# Mutating an antibody Fv against the kinase ROS

The target was a sequence from Rhizoctonia solani, annotated as proto-oncogene tyrosine-protein kinase ROS and possibly representing one domain. Its binding site was a patch of helices and loops mixing hydrophobic and charged side chains.

Target sequence: MDQSIRWAAPELLEGREAPTDKGDIYSLGMTILEVLTGSQPYAGIDALTALENIISGKLPERPEKYLPSGSKPADLLWSLLNDCWAYDPQQRPAAAKVQDKLGSLVAKFTQEFSAGV

Starting Fv: VH: QVQLQQSGPELVRPGVSVKISCKGSGYLITTRALHWVKQSHAESLEWIGVIFQRYGMANYNQKFKDKATMTVDISSSTAYLELARLTSEDSAIYYCARRPLYADEVDYWGQGTLVTVSS VL: DIVMTQTPKFLLVSAGDKVTITCKASQSISRDVTWYQQKPGQSPKLLIYYASNRAAGVPDRFTGSGYGTDFTFTISTVQAEDLAVYFCQQDFSLPYTFGGGTKVEIK

Predicted starting complex, target first:
Amino acid sequence: MDQSIRWAAPELLEGREAPTDKGDIYSLGMTILEVLTGSQPYAGIDALTALENIISGKLPERPEKYLPSGSKPADLLWSLLNDCWAYDPQQRPAAAKVQDKLGSLVAKFTQEFSAGV
Amino acid sequence: QVQLQQSGPELVRPGVSVKISCKGSGYLITTRALHWVKQSHAESLEWIGVIFQRYGMANYNQKFKDKATMTVDISSSTAYLELARLTSEDSAIYYCARRPLYADEVDYWGQGTLVTVSS
Amino acid sequence: DIVMTQTPKFLLVSAGDKVTITCKASQSISRDVTWYQQKPGQSPKLLIYYASNRAAGVPDRFTGSGYGTDFTFTISTVQAEDLAVYFCQQDFSLPYTFGGGTKVEIK
Repeated sequence: MDQSIRWAAPELLEGREAPTDKGDIYSLGMTILEVLTGSQPYAGIDALTALENIISGKLPERPEKYLPSGSKPADLLWSLLNDCWAYDPQQRPAAAKVQDKLGSLVAKFTQEFSAGV
Repeated sequence: QVQLQQSGPELVRPGVSVKISCKGSGYLITTRALHWVKQSHAESLEWIGVIFQRYGMANYNQKFKDKATMTVDISSSTAYLELARLTSEDSAIYYCARRPLYADEVDYWGQGTLVTVSS
Repeated sequence: DIVMTQTPKFLLVSAGDKVTITCKASQSISRDVTWYQQKPGQSPKLLIYYASNRAAGVPDRFTGSGYGTDFTFTISTVQAEDLAVYFCQQDFSLPYTFGGGTKVEIK
């Protein structure tokens, strides 16, 4: 029913695995990307190409407008997203670890604003 | 071991149709996109189209829209390329190919099927 | 359709020479360029994907680079076994067009 191909993990789209919490971590990464950019994953790319990109392991481009290279918080968030998108589901972080890293990033933003004022 | 095995060479008369097969082994051919490529000369590769049976998706290069038909037989894990109303311009080697997985870093090509249209 | 303009069409080189082949896309295609090698009588073989990633088992002398519209494929020290036709292909958007090919001969 769901037309969420662009958020789905490669193993799910290939039919190799039933839905798992590791597949949900992949989808969470794509949702975070969507929130950051305001656009679906692989924006401007046709559905068949996007599907083939996911299944082959070709990841979305880093959105430099929103996650500029060289910004430490942006680099850390991009690294976390790439961890969520590990091709091997067993290499993806558990949900609790993703929460901890996101919370740490929020704390770093808060701390940097306080210190830099 | 992933392999794509194509049917043998075809020598055909103008105006008939030919159906080339591409059998996947080591994986289910329906679970990945399968590409078809035409090679008319050593320096000429043309993309014909892609079929992804699991999702009911196919896309044809407009040049081949009225020439080529891609199908998949799920039970035999075999893809087919049918070429209609053959002319001498259709004489070529035809390949099926699957794009690489990130983890494998290897693409897979069939061995090619030579189609010769006699004049 | 995205046109891939591949140059040169032909190279006659000596073993040990550096080979450079370029593909220019008619619009930006990010890094969505693949380079193939096709030796006589064989199917095409993937060498480089996503502009710069070496496929499994591909020797270090083969490299790719580029972003946007201008892409380069290099053989740093060509060997006799590298006699082949080389193709670029874009996989950014349908139809996935090929370059016109570069025939490399070793004298």

Every structure and binding effect here came from computation rather than measurement. Each round mutated the best design so far, called the parent. Binder residues are marked VH or VL, and unmarked residues belong to the target. Numbering is sequential along each chain.

## Round 1: VH A33Y, VH Y55L, VL L94I

These mutations were predicted to make the Fv a far looser binder than the parent. No reliable complex emerged. In the parent, VH Y55 in CDR-H2 lay against I5, L13 and L51 and hydrogen-bonded to the L13 backbone, a bond leucine's side chain cannot make. VH A33Y also added bulk beside E52, while VL L94I reshaped a contact with D46. Any of these could have contributed.

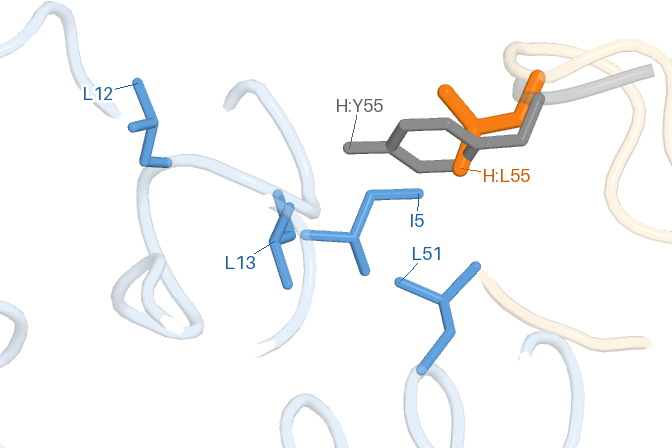
VH Y55L, laid onto the parent's pose near I5, L13 and L51, with the old side chain gray, the new one orange and target residues blue. Each close-up shows one of several predicted models, with close polar atoms joined by dashes; the text counts only contacts that most of the models share.

## Round 2: VH L101S, VL Y96E

Introducing this pair left predicted binding about intact, and the parent was retained. VH 101 in CDR-H3 only grazed the target as either leucine or serine. VL Y96E gave up contact with T49, including a hydrogen bond, but new bonds from VH R54 to the E14 backbone and VH N59 to D46 may have compensated.

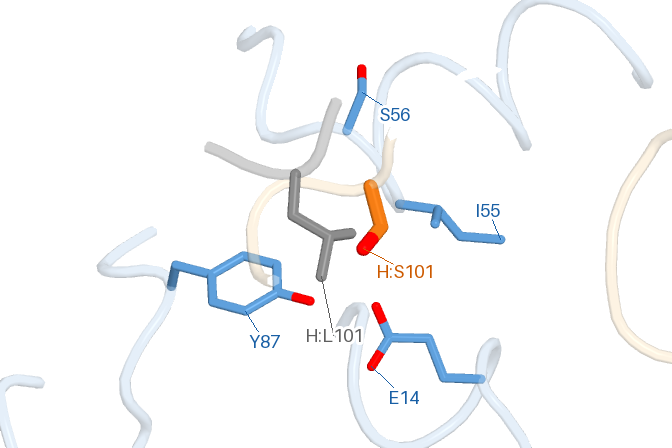
VH L101S near E14, I55, S56 and Y87.

## Round 3: VH R54F, VH L101Y, VL R31K

In a word, the prediction was worse. Phenylalanine at VH 54 could not replace arginine's hydrogen bond to the L13 backbone, and VL R31K lost a faint contact with E61. VH Y101 settled against I55, apparently without making up the difference.

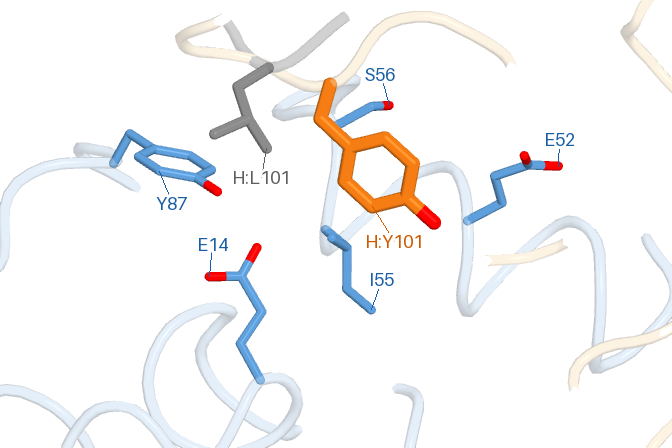
VH L101Y near E14, E52, I55, S56 and Y87.

## Round 4: VH F52N, VH Y55G, VH Y102L, VL Y96R

When modeled, this set appeared to impair binding severely, and its placement was uncertain. It removed the rings of VH F52 and VH Y55, which had covered L51 and neighboring hydrophobic residues. It also replaced the tyrosines facing Y87 (VH Y102) and T49 (VL Y96). Losing so much aromatic surface plausibly undermined the fit.

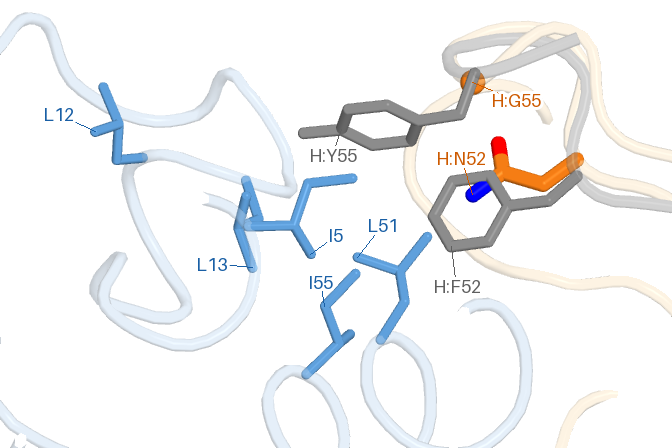
VH Y55G and VH F52N, laid onto the parent's pose near I5, L13, L51 and I55.

## Round 5: VH H35D, VH Y55W, VH Y102M, VL Y96S

The short version was much worse predicted binding, with no dependable pose. VH H35 in CDR-H1 had hydrogen-bonded to E52, so aspartate there risked repulsion. Tryptophan kept a ring at VH 55 but enlarged it, and the tyrosines facing Y87 and T49 were lost too.

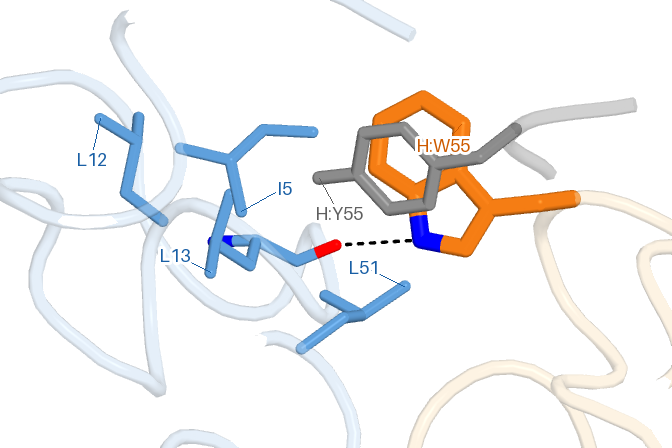
VH Y55W near I5, L12, L13 and L51.

## Round 6: VH R32H, VH Y55V, VL S30K, VL D32W

With these mutations, the Fv was predicted to bind far more loosely and could not be placed reliably. They replaced the residues forming salt bridges to E14 (VH R32) and K58 (VL D32), along with those hydrogen-bonding to L13 (VH Y55) and E61 (VL S30). The damage could not be assigned to one position.

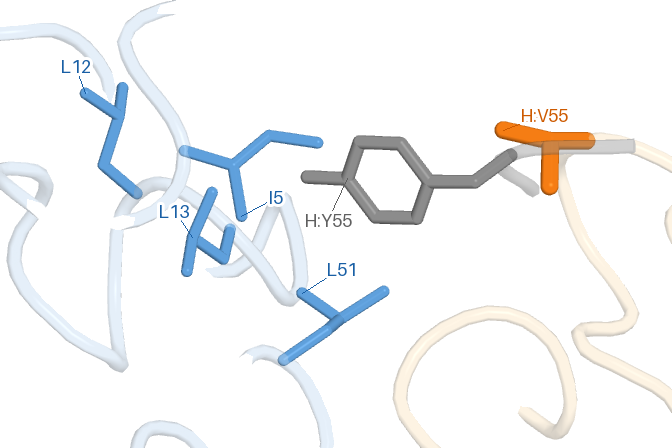
VH Y55V, laid onto the parent's pose near I5, L13 and L51.

## Round 7: VH Y102A, VL D32N

This pair was expected to make a looser binder than the parent, with an uncertain pose. VH Y102 had rested against S56, G57 and Y87 while pairing backbones with S56. Alanine could in principle keep that backbone bond, but not the ring's contacts. VL D32N in CDR-L1 removed a charge that had complemented K58.

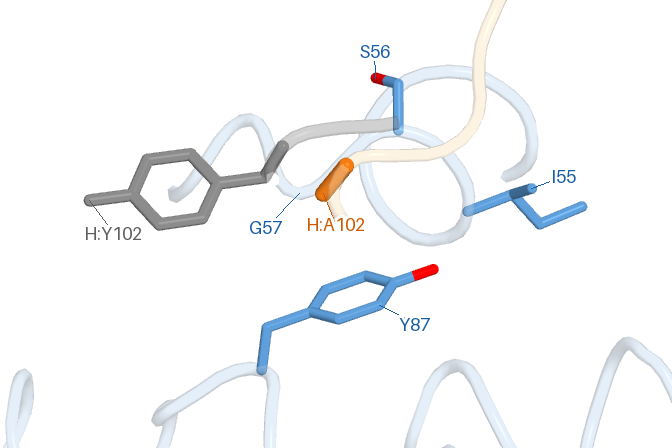
VH Y102A near I55, S56, G57 and Y87.

## Round 8: VH A33N, VH R54L, VH A103W

Introducing these lowered predicted binding. VH N33 gained a hydrogen bond to E52 and touched I55, while VH W103 met Y87 as alanine had. However, VH L54 traded the L13 backbone bond for contact with E14, VH R32 lost its salt bridge, and VH F52 left I55. The new contacts may have come at the expense of established ones.

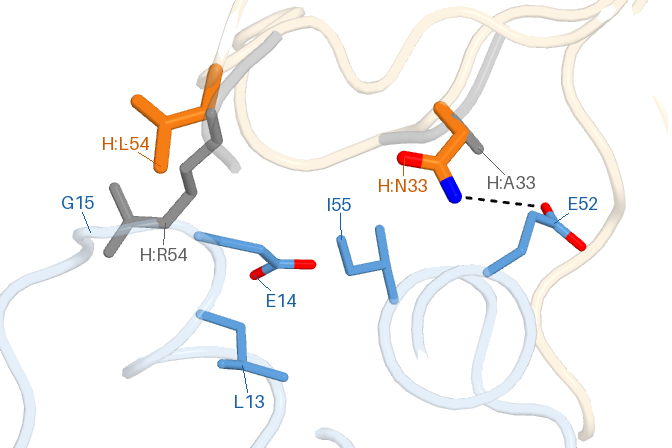
VH R54L and VH A33N near L13, E14, E52 and I55, with the parent laid onto the new pose.

## Round 9: VH R32Y, VH L101F, VL R31N

Summed up, the forecast was far worse, and no trustworthy complex formed. Tyrosine could not reproduce the salt bridge from VH R32 to E14, though that bridge had also lapsed in round 2 without a net penalty. The other mutated positions had only brushed the target, so the contacts did not explain the size of the drop.

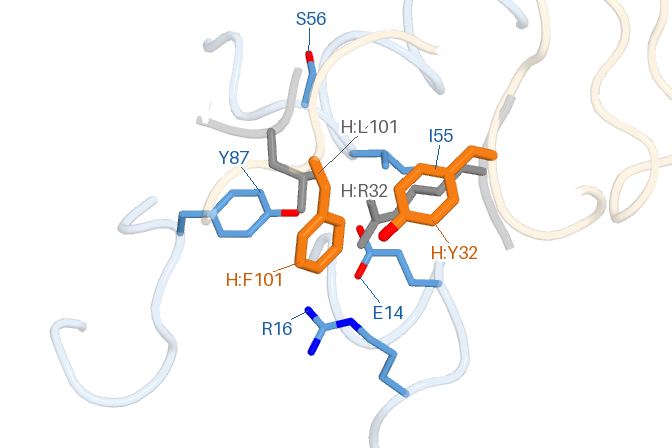
VH R32Y and VH L101F near E14, I55, S56 and Y87.

## Round 10: VH V50E, VL D32G

In the model, this pair appeared to impair binding. VH E50 in CDR-H2 kept valine's contact with L48 but brought negative charge near D46 and E52. VL G32 lost the salt bridge to K58. Added repulsion and lost attraction were both plausible costs.

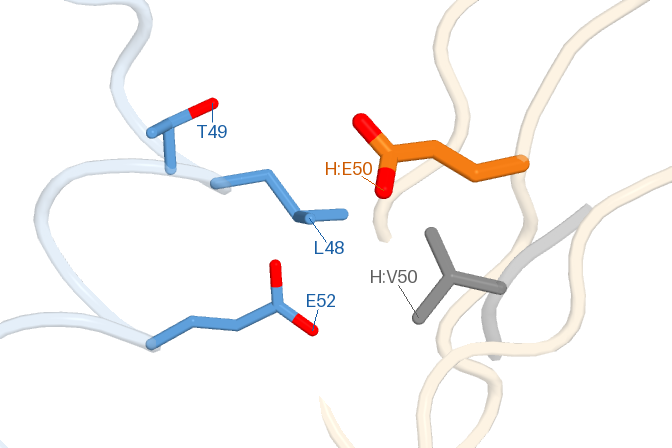
VH V50E near L48, T49 and E52.

## Round 11: VH A33R, VH R99N

In short, this pair was predicted to give much weaker binding, without a credible pose. VH R99N removed a CDR-H3 salt bridge to E52. Arginine at VH 33 offered a replacement charge nearby, but may have been too large for the space alanine had occupied.

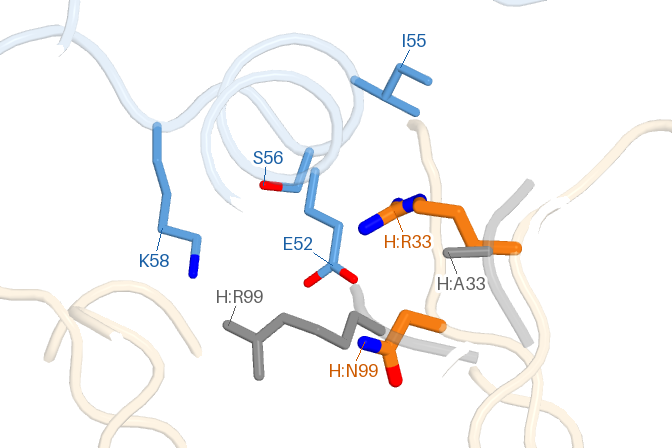
VH A33R and VH R99N near E52, I55, S56 and K58.

## Round 12: VH A33G, VH L101D, VL S93T, VL L94S

Once these were adopted, the Fv was predicted to bind far more tightly, and it became the parent. In CDR-L3, VL S93 had scarcely reached D46, and VL L94 had simply leaned on it. VL T93 now hydrogen-bonded to D46, including its backbone, and VL S94 bonded to it through its own backbone. Small polar residues plausibly suited this aspartate better than leucine.

VH G33 drew back from E52, while VH F52 gained contact with L48 and E52. VH D101 made no lasting contact, and VH R54 shifted its bond from the L13 backbone to that of E14. No mutation could be credited alone.

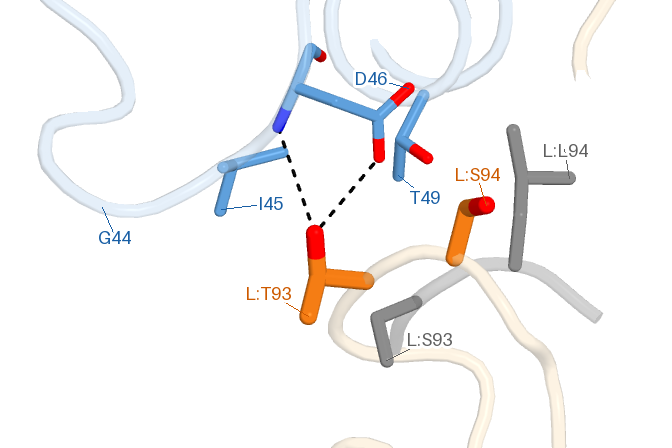
VL L94S and VL S93T near G44, I45, D46 and T49.

## Round 13: VH D101Y, VH A103R

This pair was predicted to make a tighter binder than the parent and was carried forward. Neither position had held a steady contact in that parent. VH Y101 now lay against E52, I55 and S56, while VH R103 bonded to the S56 backbone and reached Y87. These gains apparently outweighed the loss of the VH R32 salt bridge and the VH H35 hydrogen bond.

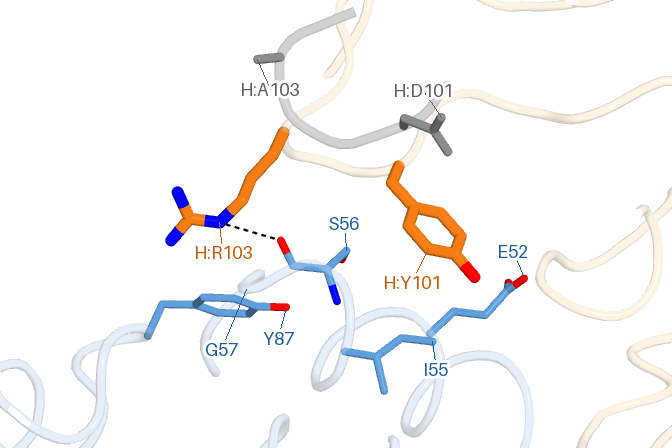
VH D101Y and VH A103R near E52, I55, S56 and Y87, with the parent laid onto the new pose.

## Round 14: VL D32E, VL S94T

Introducing this pair lowered expected binding. VL E32 kept the K58 salt bridge, and VL T94 kept serine's hydrogen bonds to D46. Elsewhere, VL Y50 slipped off K58, VH F52 off L48 and VH R103 off Y87. Slightly larger side chains may have shifted the fit, although other contacts were gained.

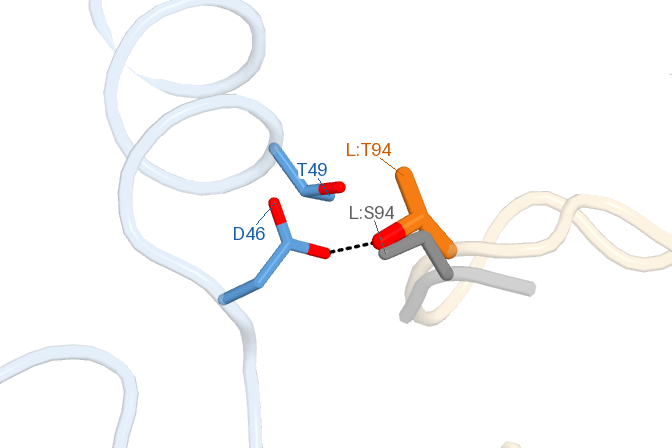
VL S94T near D46 and T49.

## Round 15: VH Y55H, VL Y96F

In a word, the prediction was neutral, so the parent stayed. VH H55 preserved tyrosine's L13 backbone bond and its contacts with L13 and L51, suggesting that a modest polar ring could serve there. VL F96 still rested on T49, and its lost hydrogen bond appeared dispensable.

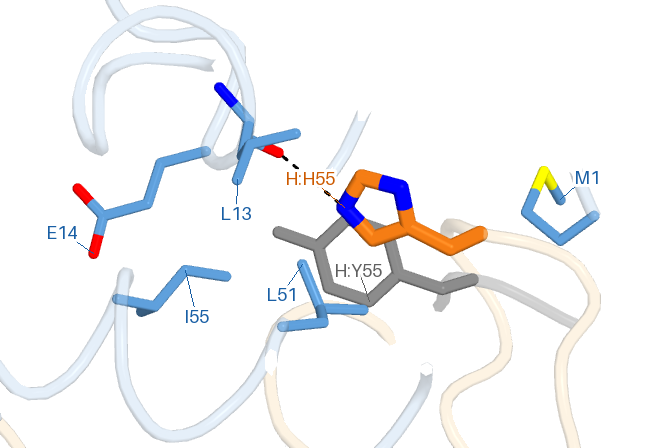
VH Y55H near L13, E14, L51 and I55.

## Round 16: VH Y101D, VH D104T, VL Y96F

As modeled, these mutations appeared to enhance binding, and they were kept. VH D101 touched only S56, yet VH R32 regained E14 and I55, and VH H35 bonded to E52 again. Removing the ring may have helped, although the E14 and E52 bonds had also returned in round 15 with VH Y101 present. VL F96 kept contact with T49 without the hydrogen bond. VH 104 had no steady contact before or after, leaving its role unexplained.

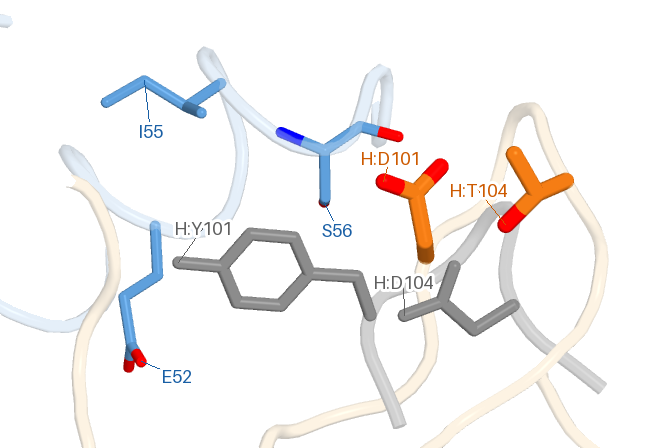
VH Y101D and VH D104T near E52, I55 and S56.

## The resulting Fv

The round 16 design was the best overall, with a confidently modeled interface and far better predicted binding than the start. It carried VH A33G, L101D, A103R and D104T, and VL S93T, L94S and Y96F.

Final Fv: VH: QVQLQQSGPELVRPGVSVKISCKGSGYLITTRGLHWVKQSHAESLEWIGVIFQRYGMANYNQKFKDKATMTVDISSSTAYLELARLTSEDSAIYYCARRPDYRTEVDYWGQGTLVTVSS VL: DIVMTQTPKFLLVSAGDKVTITCKASQSISRDVTWYQQKPGQSPKLLIYYASNRAAGVPDRFTGSGYGTDFTFTISTVQAEDLAVYFCQQDFTSPFTFGGGTKVEIK

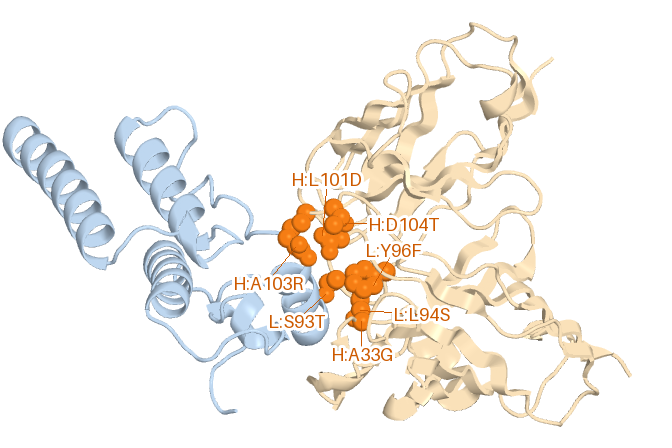
The final complex, with the target pale blue, the binder pale orange and side chains differing from the start as orange spheres.

## What this target wants

The predictions favored hydrophobic cover for L48, L51 and I55, supplied mainly by VH V50, F52 and M57, with a hydrogen-bonding ring at VH 55 beside L13. They favored complementary partners for charged residues: VH R32 for E14, VH H35 and R99 for E52, and VL D32 and D91 for K58.

The best models also had small polar residues at VL 93 and 94 for D46, and an aromatic ring at VL 96 against T49. VH R54 bonded to the E14 backbone, while VH Y102 and R103 paired backbones with S56. VH 101 was comparatively tolerant.

The predictions disfavored designs that enlarged VH 33, placed acids at VH 35 or 50, replaced VL D32, or stripped the rings from VH 52, 55 or 102. Because mutations always came in groups, each preference remains an inference.